Interviewer: The target is large ribosomal subunit protein bL9: MKIILTHEVSGLGAAGDVVDVKDGYARNYLIPRNFAIRWTKGGEKDVEQIRRARKIHEIQTIEQANEIKARLEGVKVRLAVRSGDAGRLFGSVTPADVASAIKASGGPEVDKRRIELGSPIKTLGAHETSVRLHPEVAAKVNIEVVAA

The starting minibinder is: SKKNRMKKELFELIKEARRMVKEGADSDDILDYIIDYVSYLESKGFSPIEFPEYYEKLPILMAILDRDGDDWKEEALEVLDELEELLKND

A model of the two together, with the target as the first chain:
């Protein structure tokens, strides 16, 4: 049976792909679960609509990342830490500390695994970090490390 | 627990599917069996939405069984082994 995928199906294809599958697979699994629709004569319009919706979703994913970037770059992040002599820290600031400080400063919640510190943060003062939001989108976040 | 009951049902699926492969069943018959068993599991409340980690390999197995020809058997057995290992380690 010739079908048009409406969703990604592992091992089969992506939304908008036209594939040929066994009749039982289409009728009893793919179509009832809305993973595919039956291909018909003139189905080119259906394929175009499904592919357009996929492209819109991809754009929305990048737009969502850019919105979070704007929020992150607009927040003033302060991180209070214990310090020793001459403003040196007893340890270094971790990505988890940065994620907590962003949230505490009114910023969005971010995954600590996406925070890229570059150099270790071992002193008080201003430091720049990076948060990876999307393969193509990263936010630069300025952090003021202050004495508790 | 509901998770442990899901594991037991998937072990039964794996056992029967492996038996069918080794006994030389047609890939269409194995595919139909898996589809029917998944529908049965959903009727008992074991949904892919609630248990996505246990449904990770089933679409791949179905795609292998959907292929034409005789090249699917070793790959199907490998996926069944991977699913079984996933269930043992979870």

Designer: Nothing here is measured; all structures and effects on binding are computed predictions.

Interviewer: The first mutant is E42->D/P59->T. Binder E42, in helix 2, forms a salt bridge with target R33, while P59, in helix 3, only grazes target S10 and Y25. Tell me whether the pair affects binding.

Designer: It seems to: predicted binding probably weakens, so the starting sequence remains the working design. The mutant has no reliable placement on the target. Aspartate keeps the charge but is shorter and may reach R33 less easily, though either replacement could be responsible.

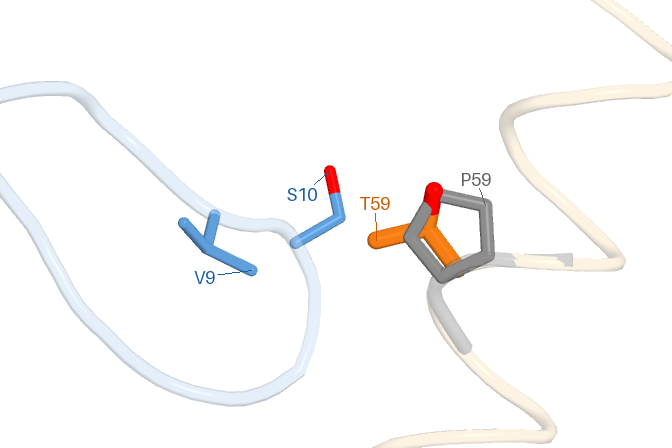
P59->T near target V9 and S10, with the old side chain gray, the new one orange and target residues blue. These views use one predicted model apiece and draw its polar contacts as dashes; the text counts only contacts that most of the models share.

Interviewer: Binder L83, in helix 4, has no lasting contact with the target. Is binding enhanced by L83->F?

Designer: No, it is predicted to be essentially unaltered, and leucine stays. How this mutant sits on the target is uncertain, but exchanging hydrophobic residues away from the interface plausibly matters little.

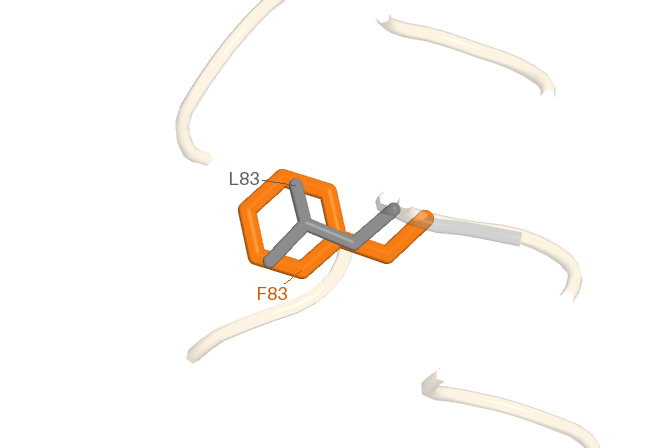
L83->F, with no target residue near enough to show.

Interviewer: Binder D66, in helix 3, rests against target V21 and Y25 and hydrogen-bonds to the backbone of target K22. Could you help me understand the effect of D66->Y on recognition?

Designer: Predicted recognition suffers, so tyrosine is dropped. No dependable arrangement of the complex emerges. I suspect that a short polar side chain fits beside the target backbone, where a large ring cannot make the same bond.

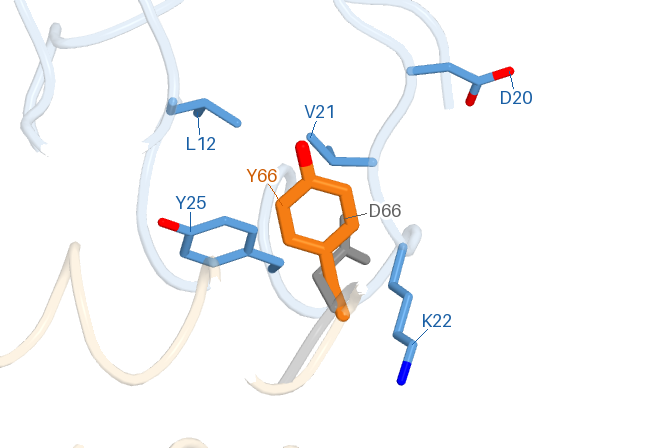
D66->Y near target V21, K22 and Y25, with the earlier binder superimposed.

Interviewer: Take E42->Y/M62->W/R67->Y. Binder E42 pairs with target R33; in helix 3, M62 lies against target Y25 and Y29, and R67 brushes target K22. Does this push affinity up or down?

Designer: Down, in the prediction, and none is kept. The new contacts are unclear. Losing the salt bridge could hurt, as could forcing a rigid tryptophan into the space of a flexible methionine, but the effects cannot be separated.

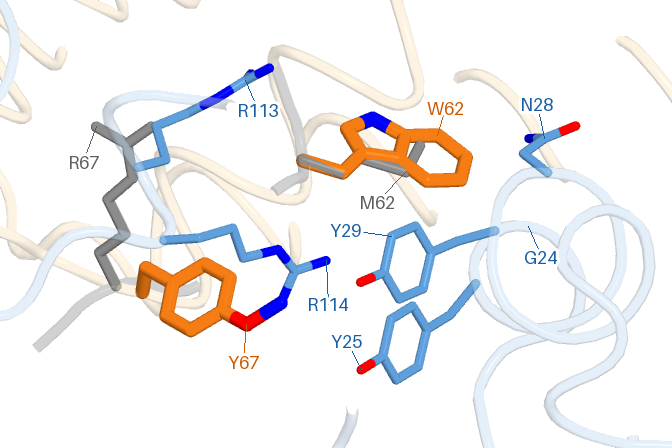
M62->W and R67->Y with target Y25, Y29, R113 and R114, the earlier binder superimposed.

Interviewer: Binder A63, in helix 3, sits against target G11. After E42->D/A63->Y, which also changes the partner of target R33, how well does the binder bind?

Designer: Less well than before, by prediction, so the working design stands. The binder has no trustworthy position. Glycine lets a helix approach closely, which may leave room for alanine but not tyrosine. The shorter acid at 42 could also contribute.

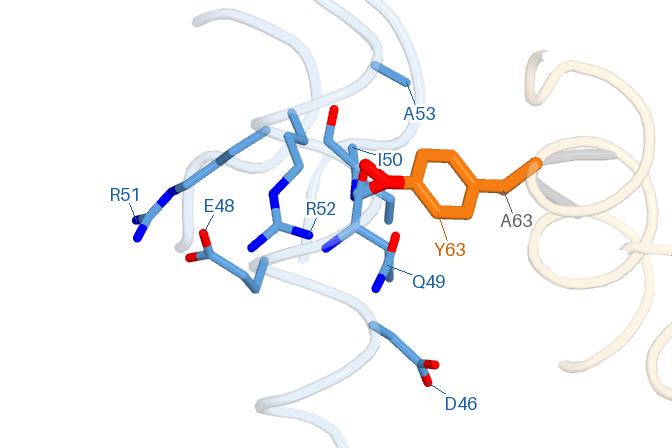
A63->Y with target residues including Q49, I50 and R52, the earlier binder superimposed.

Interviewer: Binder L31, in helix 2, leans on target Y25, and E42 still pairs with target R33. Is L31->D/E42->Q a stronger or weaker binder than the working design?

Designer: Weaker, as modelled, and it is set aside. With no clear structure, I can only infer why: aspartate puts a charge where a hydrophobic side chain covers an aromatic ring, and neutral glutamine cannot form a salt bridge.

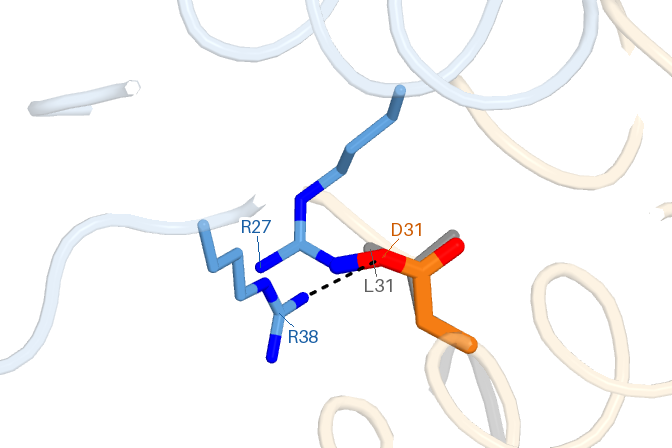
L31->D with target R27 and R38, the earlier binder superimposed.

Interviewer: Binder S39, in helix 2, hydrogen-bonds to target R33. Tell me whether S39->Y affects binding.

Designer: It seems to: computed binding weakens, so serine stays. The mutant's contacts are unreliable. Both residues carry a hydroxyl, but tyrosine holds it much farther out, on a ring that may crowd the arginine.

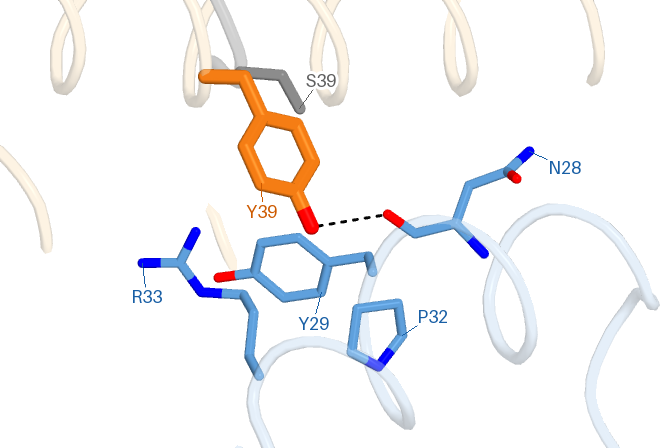
S39->Y near target N28, Y29, P32 and R33.

Interviewer: Is binding enhanced by S39->Q, a different replacement for that partner of target R33?

Designer: No, it is predicted to be diminished, and serine stays again. The bound arrangement is doubtful here too. Glutamine can form hydrogen bonds, so its length may be the difficulty.

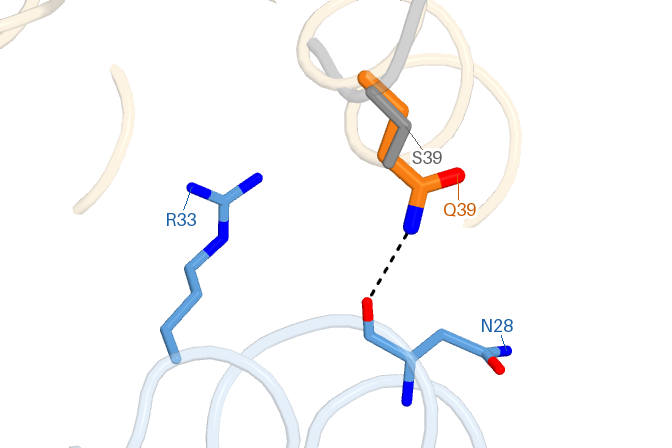
S39->Q near target N28 and R33.

Interviewer: Binder I60, in helix 3, lies against target S10. I wonder what I60->N does to recognition.

Designer: Recognition is expected to suffer, and isoleucine is retained. The prediction settles on no firm placement. Isoleucine may offer this target loop a nonpolar surface that the smaller, polar asparagine cannot, and asparagine is also less suited to helices.

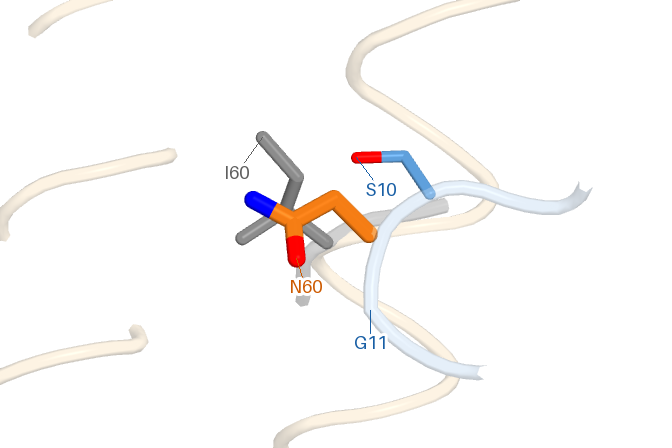
I60->N near target S10 and G11.

Interviewer: Now D66->N/E78->K. Binder D66 contacts target V21, Y25 and the K22 backbone, while E78, in helix 4, has no regular target partner. In your opinion, does affinity go up or down?

Designer: Up, by prediction, and this becomes the working design. N66 keeps the same contacts, including the backbone hydrogen bond, and K78 gains none, so contacts alone don't explain it. A neutral amide may be cheaper to bury than a charged carboxylate of similar shape, but the charge reversal at 78 could also matter.

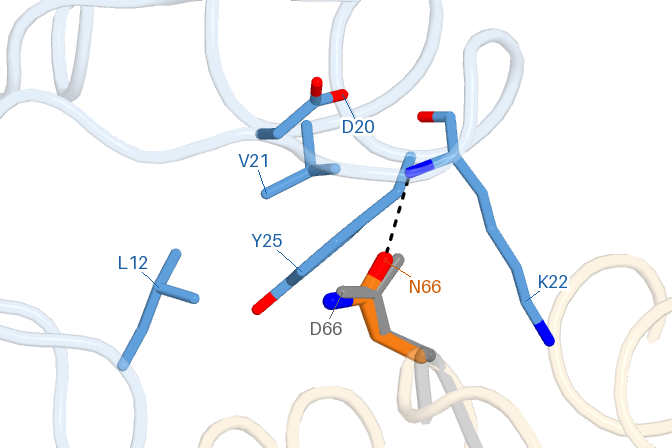
D66->N near target V21, K22 and Y25.

Interviewer: Binder L65, in helix 3, hydrogen-bonds through its backbone to target K22. After L65->W, how well does the binder bind?

Designer: Less well than the working design, according to the prediction, so tryptophan is not kept. The complex is poorly defined. A backbone bond needs no large side chain, and the bulky ring may disturb the way this helix sits.

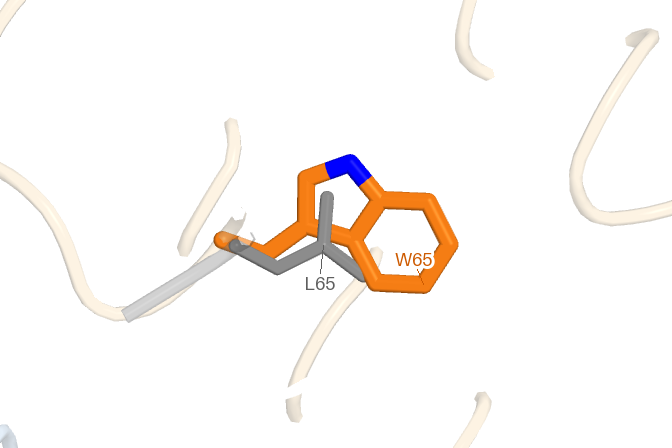
L65->W, with no target residue close enough to draw.

Interviewer: Binder M62 meets target Y25 and Y29, and N66 meets target V21, Y25 and the K22 backbone. Is M62->L/N66->Y stronger or weaker than the working design?

Designer: Far weaker, as computed, and both are discarded. There is no credible placement to inspect. The result agrees with the earlier tyrosine at 66, though branched leucine may also fit the target's rings less well than methionine.

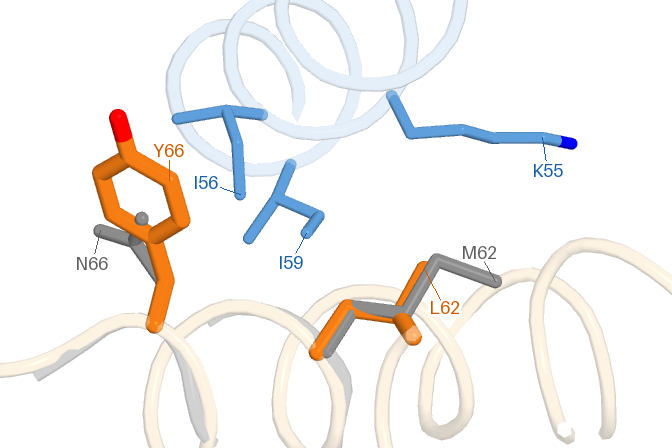
M62->L and N66->Y with target K55, I56 and I59, the earlier binder superimposed.

Interviewer: Back to binder S39 and its hydrogen bond to target R33. Tell me whether S39->D affects binding.

Designer: It doesn't appear to in the prediction, so serine remains. Aspartate forms a salt bridge with R33, whose benefit may be offset by the cost of stripping water from the charge. Alongside tyrosine and glutamine, this suggests that the position accepts short polar side chains.

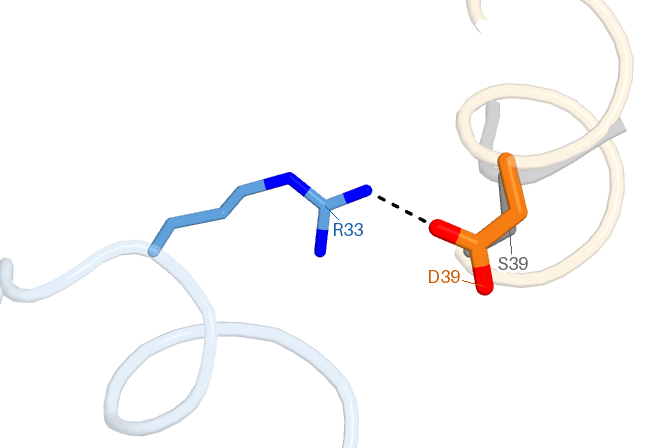
S39->D beside target R33.

Interviewer: Binder S27, in helix 2, and the backbone of L65 both hydrogen-bond to target K22, while I60 touches target S10. Is binding enhanced by S27->E/I60->H/L65->D?

Designer: No, predicted binding is greatly diminished, and nothing carries forward. The new contacts cannot be trusted. Acids near a lysine might attract it, but binder D28 already pairs with K22, so extra negative charges may repel each other. Losing isoleucine at 60 could hurt too.

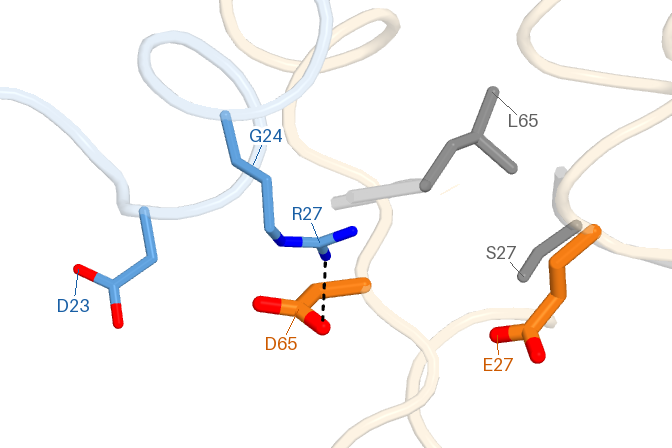
S27->E and L65->D with target D23, G24 and R27, the earlier binder superimposed.

Interviewer: Next is V38->A/S47->T/P59->Q. Binder V38, in helix 2, skims target R33; S47, in a loop, has no persistent contact; and P59 lightly touches target S10, Y25 and Y29. Could you help me understand the effect on recognition?

Designer: Predicted recognition improves greatly, and all three enter the working design. Q59 hydrogen-bonds to the backbone of target S10 and to Y29, and also lies against that tyrosine. A38 still only skims R33, and T47 gains no partner. Glutamine linking two parts of the target is the likeliest explanation, although no mutant isolates it.

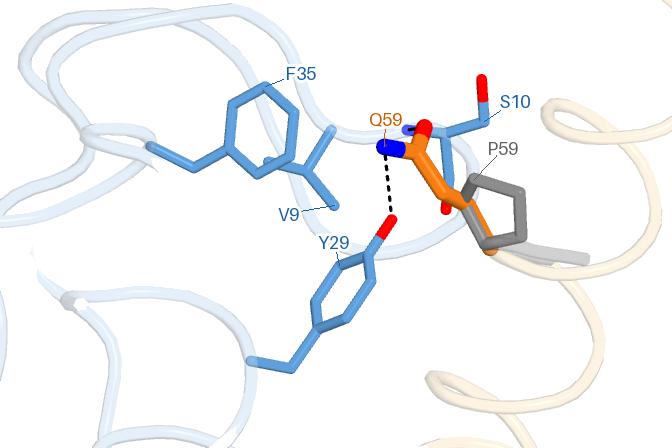
P59->Q near target V9, S10, Y29 and F35.

Interviewer: With binder A38 just reaching target R33, and Q59 bonded to target S10 and Y29, I'd welcome your opinion on whether A38->E/Q59->V pushes affinity up or down.

Designer: Far down, as modelled, so both are rejected. E38 gains a salt bridge with R33 and contact with Y29. However, V59 merely rests against S10, without glutamine's hydrogen bonds, and binder I60 loses its contact with S10. The added salt bridge apparently cannot make up for those losses.

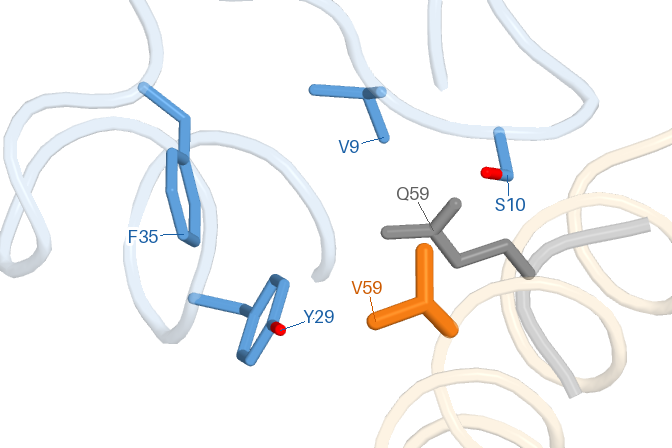
Q59->V near target V9, S10, Y29 and F35.

Interviewer: Binder I35, in helix 2, nestles against target Y25, N28 and Y29. After I35->W, how well does the binder bind?

Designer: Far less well than before, by prediction, and isoleucine stays. Tryptophan touches the same residues and adds target G24, but binder Q59 no longer lies against Y29. The larger ring may disrupt the neighbouring fit even as it reaches more of the target.

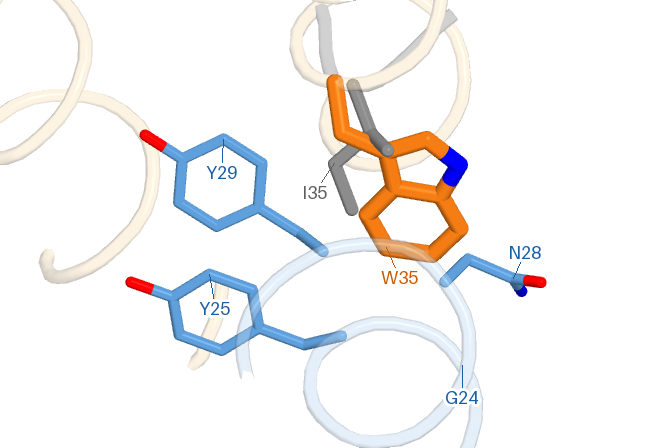
I35->W near target G24, Y25, N28 and Y29.

Interviewer: Binder L65 still offers its backbone to target K22. Is the L65->A mutant stronger or weaker than the working design?

Designer: Slightly stronger, in the prediction, and it becomes the working design. The backbone bond persists, and elsewhere binder Q59 gains close contact and a further hydrogen bond with target S10. A small, helix-friendly residue may let the binder settle a little better, which fits the opposite result with tryptophan.

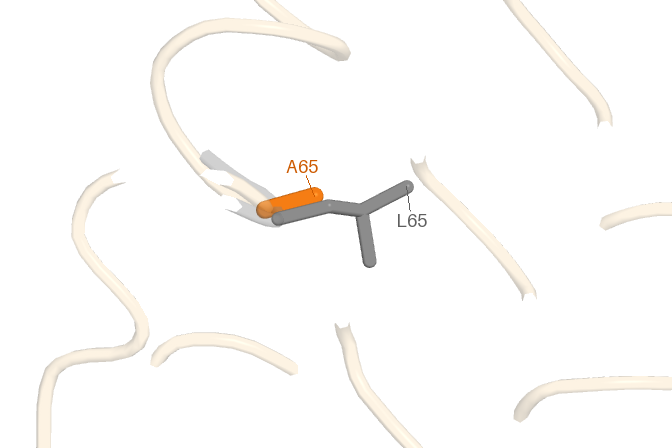
L65->A, with no target residue within drawing range.

Interviewer: Binder I49, in a loop, makes no consistent target contact. Tell me whether I49->E affects binding.

Designer: It doesn't appear to; predicted binding is about level, so isoleucine remains. Glutamate finds no steady partner either. Binder Q59 loses its extra hydrogen bond to target S10, suggesting that this bond alone counts for little.

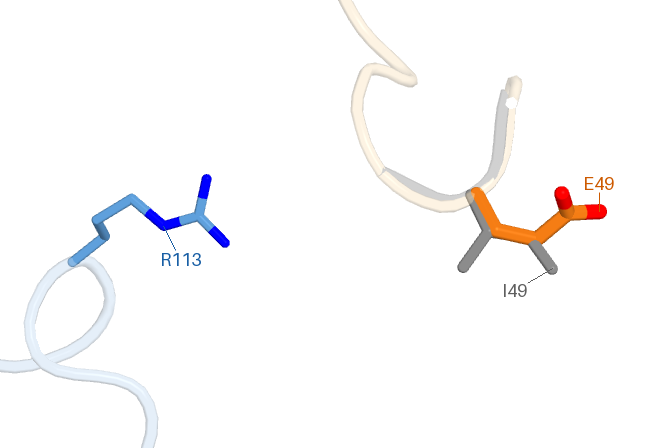
I49->E with target R113.

Interviewer: Which design comes out best overall?

Designer: The one carrying V38->A/S47->T/P59->Q/L65->A/D66->N/E78->K. It is predicted to bind far better than the start, with a confidently modelled interface. Its sequence is: SKKNRMKKELFELIKEARRMVKEGADSDDILDYIIDYASYLESKGFTPIEFPEYYEKLQILMAIANRDGDDWKEEALKVLDELEELLKND

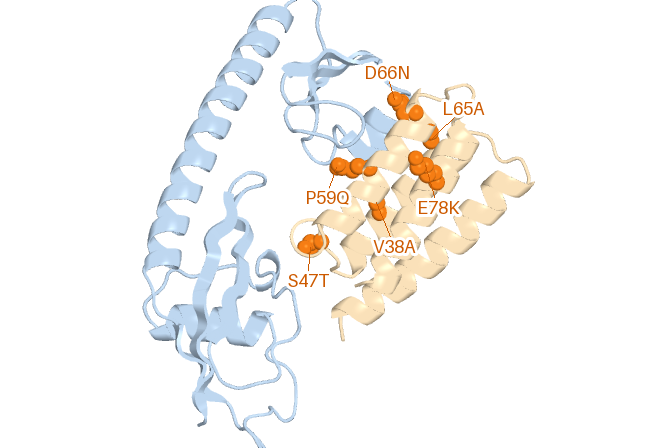
The final complex, with the target pale blue, the binder pale orange and side chains that differ from the start as orange spheres.

Interviewer: What does this target want from a binder?

Designer: The predictions favor a hydrophobic centre of moderate-sized side chains on helices 2 and 3, with binder L31, I35 and M62 covering the patch formed by target Y25 and Y29. Polar contacts flank it. Target R33 takes binder E42 and a short polar residue at 39. Target K22 takes binder S27, D28 and the backbone at 65, where alanine is slightly preferred, while a compact N66 bonds to the lysine's backbone.

At the target's V9 to G11 loop, they favor binder I60, a small A63 and Q59, whose amide links S10 to Y29. The support for Q59 and N66, like that for keeping L31, E42, M62 and A63, comes largely from combined replacements.

They disfavor large aromatic residues at binder positions 35, 39, 65 and 66, and possibly 62 and 63, as well as glutamine at 39 and asparagine at 60. Added salt bridges to target R33 bring no evident gain. Overall, the predictions favor side chains that fit the available space and preserve the hydrogen bonds to the target's backbone.